A phenylalanine sits in a loop between helices of the target, a bacterial DUF2513 domain-containing protein, with a glutamate and a lysine as its neighbors. The binder is an antibody Fv modeled against this stretch.

Target: MKRDMELIRKLLFAMEDNPCQLAIDGYDKEVVKYHALLLIEGGLLDGKVSNTLENTSAVPSNIHVNRLTWDGHEFLDNIRRDEIWNTIKSEFKGASISTIFSIGKELAEGFAKKKLRSIIGE

Starting Fv: VH: EVQLVESGGGLVQPGGSLRLSCAASGYTFSSYSIHWVRQAPGKGLEWIGGIFPRVGFTIFSPKFKGRFTISADTSKNTAYLQMNSLRAEDTAVYYCARFNGDTGSFYWGQGTLVTVSS VL: DIQMTQSPSSLSASVGDRVTITCRASSSVDSRFLHWYQQKPGKAPKLLIYSVSNLQSGVPSRFSGSRSGTDFTLTISSLQPEDFATYYCQQGFGSKLTSTFGQGTKVEIK

This is the structural model for those sequences.
Amino acid sequence: MKRDMELIRKLLFAMEDNPCQLAIDGYDKEVVKYHALLLIEGGLLDGKVSNTLENTSAVPSNIHVNRLTWDGHEFLDNIRRDEIWNTIKSEFKGASISTIFSIGKELAEGFAKKKLRSIIGE
Amino acid sequence: EVQLVESGGGLVQPGGSLRLSCAASGYTFSSYSIHWVRQAPGKGLEWIGGIFPRVGFTIFSPKFKGRFTISADTSKNTAYLQMNSLRAEDTAVYYCARFNGDTGSFYWGQGTLVTVSS
Amino acid sequence: DIQMTQSPSSLSASVGDRVTITCRASSSVDSRFLHWYQQKPGKAPKLLIYSVSNLQSGVPSRFSGSRSGTDFTLTISSLQPEDFATYYCQQGFGSKLTSTFGQGTKVEIK
């Protein structure tokens, strides 16, 4: 199943707001579950996964998200800025979740420095 | 069509400084990173570093960090390579290149020659 | 940084020969970011193969790429006159904030 970057951002926002229901408008349940699994494996969501014995797919039978992790909150704060998110989508869409998390920190720092220079006239 | 045009090359003395320009057209300049790659006469390709114009973030090969600076002016659709403390071994053709979002590879400019000689 | 070591550094071959060029990475490289370029004198590099094995549009099918562990191979199944050039592998930008090139392989007429 292909990773959908727009869904990753939407899912993080949804889990910040209300983790009780793992559903995102316009996305199939199996697609949402797959992305939630990726985010749990990447350390951005805290949650539990389980499979029935009959399930042979990479998508878990059941998944429950408890909350965003500390790293999940930090990542989401960094990607709230469209400049950072659009850079990640265009240049790093193939990188692992942990790589994208690290890059998001560096991009956010660089963006903050650029914005500070423009305010103080540098 | 994506076009990248380097300029600013020429003859410079050892210890001197030079600024190269990469004028970009045919796409939204801020959408993709711009990189600098050099090639000494008869030698291979060497990645120097790049800039993400949307955020102003720069990256460098460890070899070039400290002597070279990369910047961009989004109002002019232009990226820059500032080279300081130039040495004879910096003599090369300097290419600018844009990240290709479809393949993960580079689109290349034509190159500009820098000669560092006393 | 990941070092990319190409072998051989040069070779001589005749039209019709099968040519194999190897690029060895010093550590694991994500296949999505391993590319091959052809460069002729006075010209910028031209993309041949991206992501190990994908042929760039307009590149003849005699070019192919493969991987075994940290060894990446460019093969020309039947060398043509226009294939005499220098070839480079690249660990491309994407999974890491660096990029490196192999030192190049010059393919010459025997």

The structures are computed, so every effect on binding is a forecast, not a measurement. H: and L: mark the binder's heavy and light chains, and unprefixed residues are the target's. Numbering is sequential along each chain, not a standard antibody scheme. Each mutant is built on and compared with the reference, the best design so far.

## H:R54->G

H:R54, in CDR-H2, lies against E83 and N86. Removing its side chain is predicted to leave binding about the same, and the starting design remains the reference. Glycine only grazes E83. H:V55 loses E83 and I84 while H:F52 gains L107, so the shifts may offset each other.

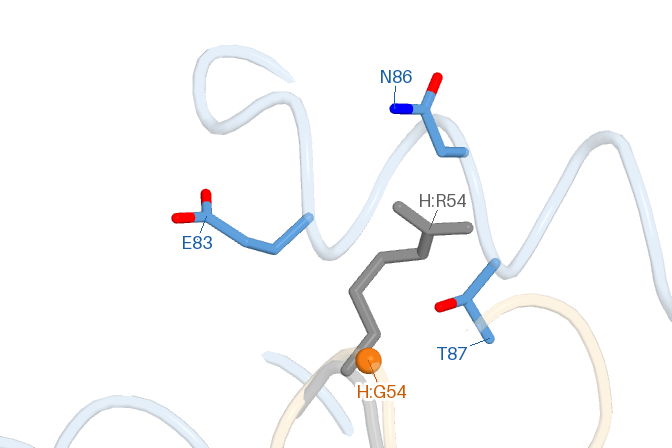
H:R54->G near E83, N86 and T87, with the old side chain gray, the new one orange and target residues blue. In every panel, a dashed line is a polar contact in that particular model; the text goes by what most predictions agree on, which may be fewer bonds.

## H:V55->L

H:V55, next along the loop, touches E83, I84 and F111. Leucine is predicted to improve binding, and this mutant becomes the reference. It keeps those partners and reaches L107, which H:F52 now meets too. The longer side chain probably fills this largely hydrophobic patch more completely.

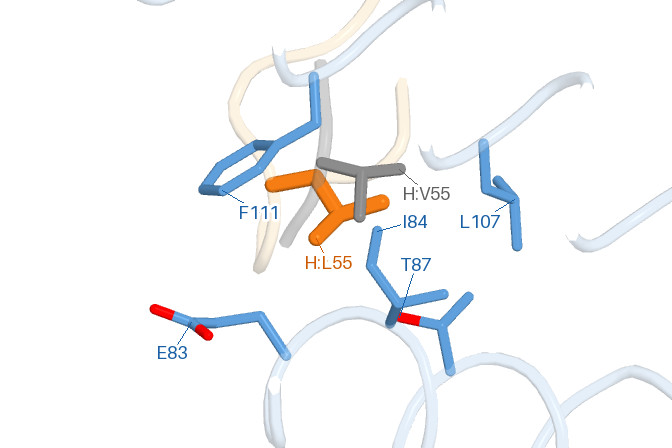
H:V55->L with E83, I84, T87, L107 and F111.

## H:F57->Y

The ring of H:F57, also in CDR-H2, rests on L107 and G110. Adding a hydroxyl is expected to make little difference, so phenylalanine stays. Tyrosine covers the same residues, suggesting that the ring does the work.

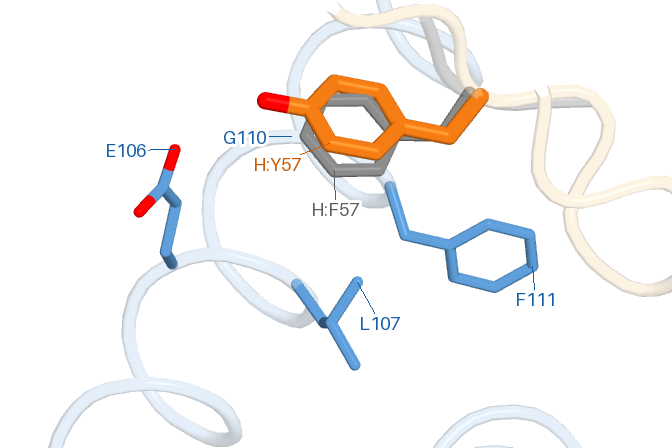
H:F57->Y with E106, L107, G110 and F111.

## H:D102->Y

In CDR-H3, H:D102 forms a salt bridge with K93. Tyrosine is expected to hurt binding and is dropped. It hydrogen-bonds to K93 and lies along it, but cannot pair with its charge. The light chain shifts too: L:R32 trades the K93 backbone for that of G94, L:D30 loses the S96 backbone, and L:F33 loses F92. Both the missing charge and these shifts may contribute.

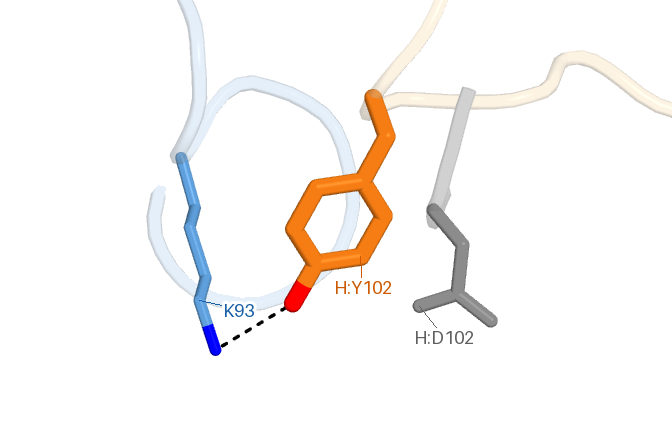
H:D102->Y beside K93.

## H:S31->K

H:S31, in CDR-H1, hydrogen-bonds to S90 through its backbone. With lysine, predicted binding holds level, and the change is not kept. The bond survives, as a main-chain bond can, and added side-chain contact with S90 brings no evident benefit.

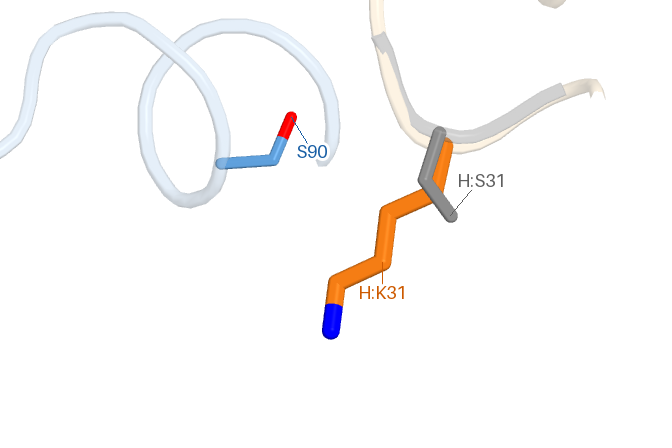
H:S31->K beside S90.

## H:F57->D

Aspartate replaces the ring that covers L107 and G110. This is predicted to impair binding severely, and H:F57 stays. The complex cannot be modeled reliably, so new contacts are unknown. A short, charged side chain is probably a poor substitute on a nonpolar surface that accepts either aromatic ring.

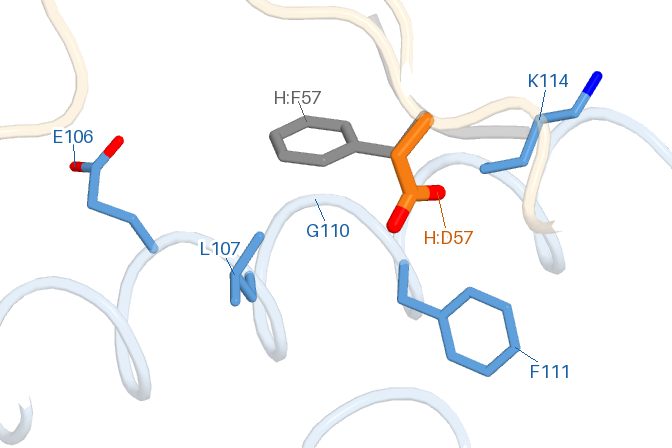
H:F57->D, overlaid on the reference pose, with E106, L107, G110, F111 and K114.

## L:S95->H

L:S95, in CDR-L3, just brushes S102 and E106. Histidine is expected to neither help nor hurt, leaving the reference as it is. It only skims S102, so this position seems peripheral.

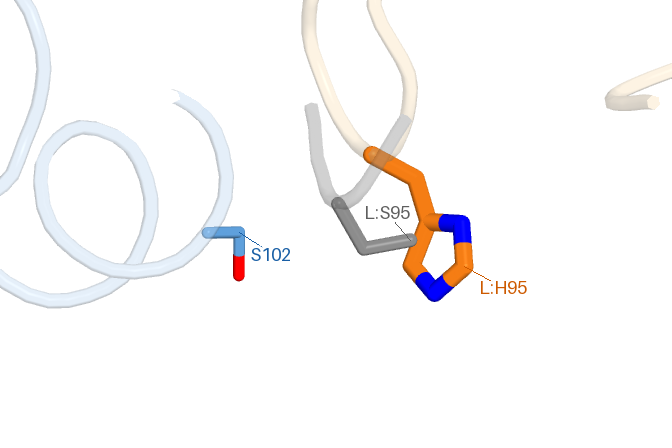
L:S95->H near S102.

## H:S33->D

H:S33, in CDR-H1, hydrogen-bonds to E91 with both its backbone and its hydroxyl. Aspartate is expected to hurt binding badly and is discarded. No dependable binding geometry emerges. The likely problem is a larger group replacing a well-placed hydroxyl, perhaps compounded by repulsion from E91.

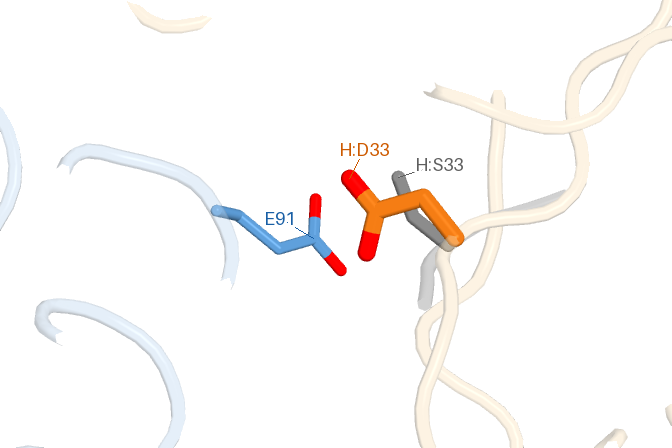
H:S33->D, overlaid on the reference pose, with E91.

## H:S33->N

The same serine, partner of E91, now becomes a neutral amide. A large loss of binding is predicted, so serine remains. Again the antibody's placement is uncertain. Asparagine is uncharged and can donate hydrogen bonds, so repulsion cannot explain both results; the small size and geometry of serine probably matter.

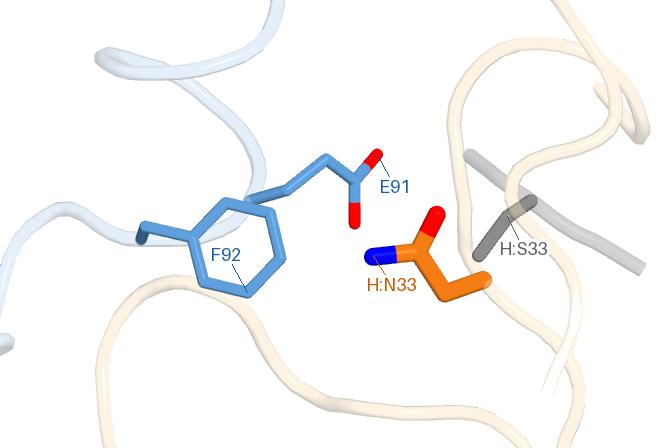
H:S33->N with E91 and F92.

## H:G101->P

H:G101, in CDR-H3, sits at the fringe of S90, E91 and K93. Proline is predicted to impair binding and is not carried forward. It presses against E91, but L:D30 loses its hydrogen bonds to S96 and T99. Restricting the loop's backbone may shift how the whole Fv sits.

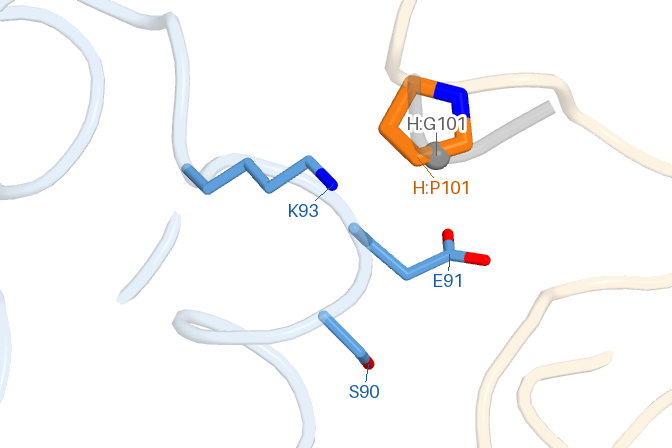
H:G101->P with S90, E91 and K93.

## H:F99->R

H:F99, in CDR-H3, leans on E91. Arginine leaves expected binding essentially unchanged, and the reference stands. It forms a salt bridge with E91, hydrogen-bonds to that residue's backbone and touches F92. Meanwhile L:D30 loses its bonds to S96, and L:R32 moves from the K93 backbone to that of G94. Losses elsewhere may cancel the local gain.

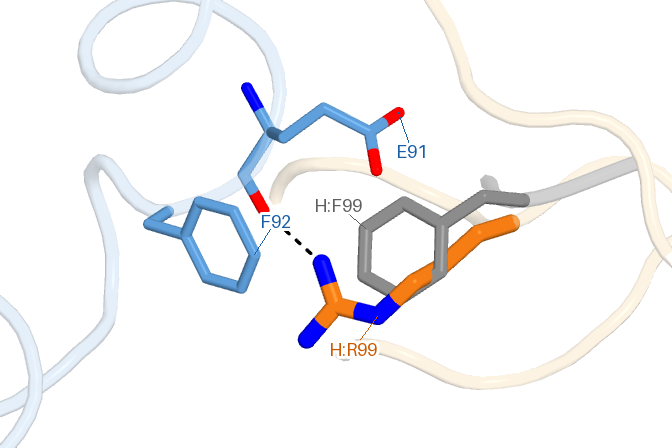
H:F99->R with E91 and F92.

## H:G56->L

H:G56, in CDR-H2, makes only glancing contact with K114. Leucine is predicted to be neutral and is not adopted. It lies against K114 and gains a backbone hydrogen bond to it. These contacts do not explain the lack of benefit.

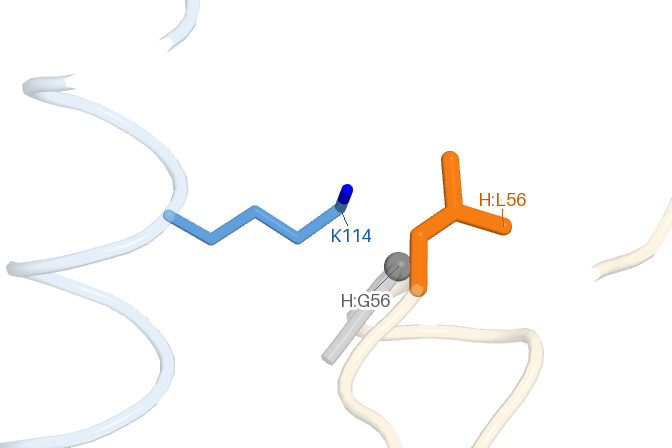
H:G56->L beside K114.

## L:L97->Y

L:L97, in CDR-L3, nestles among F92, I103, E106 and L107. Tyrosine is predicted to impair binding sharply, so leucine is retained. Of those partners only F92 remains. The longer, rigid side chain probably cannot fit the space that leucine occupies.

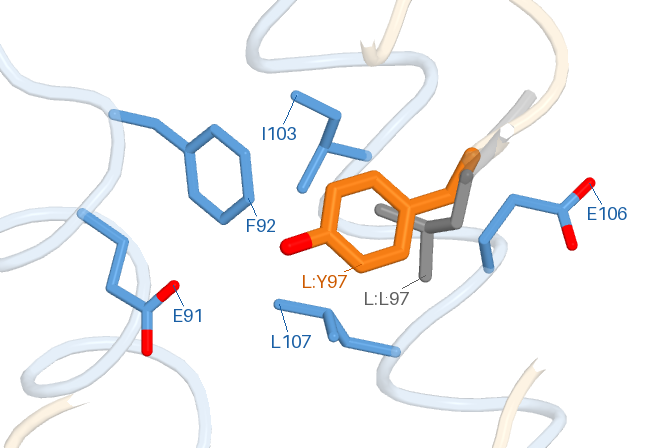
L:L97->Y with E91, F92, I103, E106 and L107.

## L:R32->F

L:R32, in CDR-L1, hydrogen-bonds to the K93 backbone and lies across G94 and A95. Phenylalanine is expected to help binding, and this mutant is the new reference. The hydrogen bond goes, but the ring still covers G94 and A95, and L:F33 gains I103. A flat ring plausibly suits the surface these small residues leave exposed.

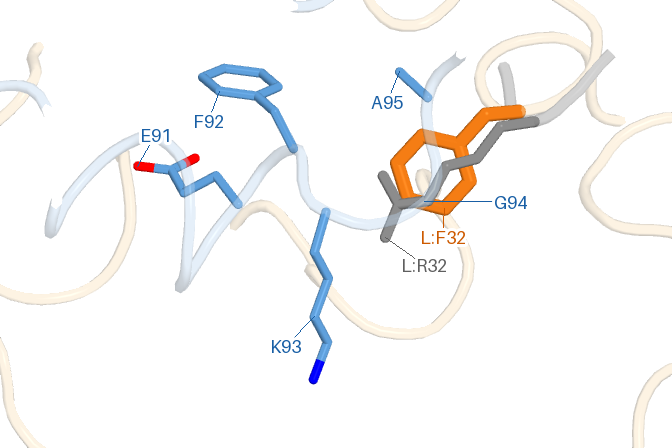
L:R32->F with E91, F92, K93, G94 and A95.

## L:F32->M

Methionine replaces the new ring over G94 and A95. The change is expected to hurt binding, so L:F32 stays. Methionine touches both residues, but L:D30 loses A95 and L:F33 loses I103. Hydrophobicity alone seems insufficient: a rigid ring may position its neighbors better than flexible methionine or arginine.

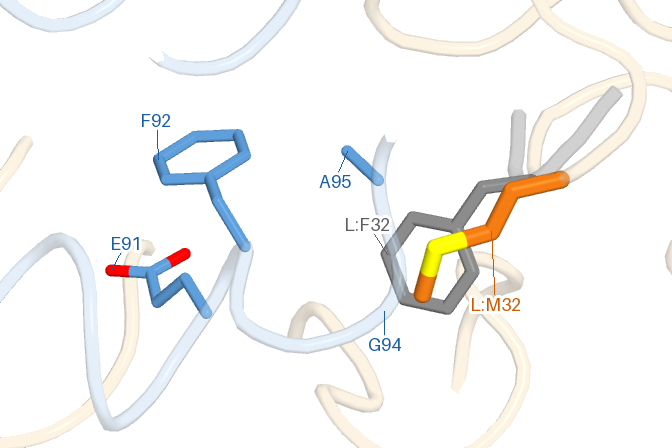
L:F32->M with E91, F92, G94 and A95.

## H:F57->P

In the current reference, H:F57 spans L107, G110, F111 and K114. Proline is predicted to impair binding and is set aside. It keeps only G110, and a new contact between H:Y32 and E91 does not compensate. Taken with tyrosine and aspartate, this suggests a need for a broad aromatic face.

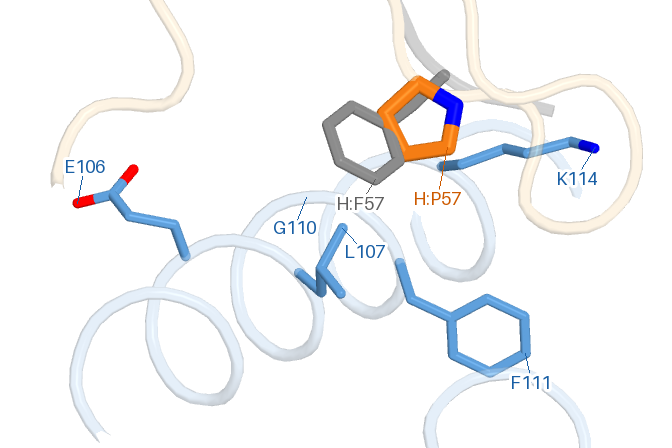
H:F57->P with E106, L107, G110, F111 and K114.

## What the target wants

The best design is H:V55->L + L:R32->F, predicted to bind much better than the start, with a confidently modeled interface.

Final Fv: VH: EVQLVESGGGLVQPGGSLRLSCAASGYTFSSYSIHWVRQAPGKGLEWIGGIFPRLGFTIFSPKFKGRFTISADTSKNTAYLQMNSLRAEDTAVYYCARFNGDTGSFYWGQGTLVTVSS VL: DIQMTQSPSSLSASVGDRVTITCRASSSVDSFFLHWYQQKPGKAPKLLIYSVSNLQSGVPSRFSGSRSGTDFTLTISSLQPEDFATYYCQQGFGSKLTSTFGQGTKVEIK

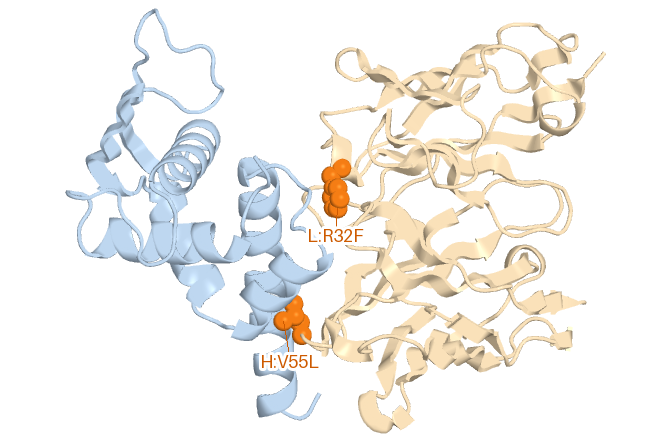
The whole final complex, with the target pale blue, the binder pale orange and side chains that differ from the start as orange spheres.

The predictions favor well-fitted nonpolar side chains around F92 and the nearby helices: leucine at H:55 for I84, L107 and F111, an aromatic ring at H:57 over L107 and G110, and leucine at L:97 against I103 and L107. Over G94 and A95, they prefer phenylalanine at L:32. H:F52, L:F33 and L:F93 also contact F92, though their roles are untested.

The favored polar partners are a small serine at H:33 for E91 and aspartate at H:102 for K93, with glycine kept at H:101. L:D30 bonds to S96 and T99, and L:K96 pairs with E106, but neither is varied. H:31, H:54, H:56, H:99 and L:95 each tolerate the substitution tried, without predicted gain.

The models argue against aspartate or asparagine at H:33, aspartate or proline at H:57, proline at H:101, tyrosine at H:102 or L:97, and methionine at L:32. They also caution against judging a change by its own new contacts, since these can come at the expense of others across the interface.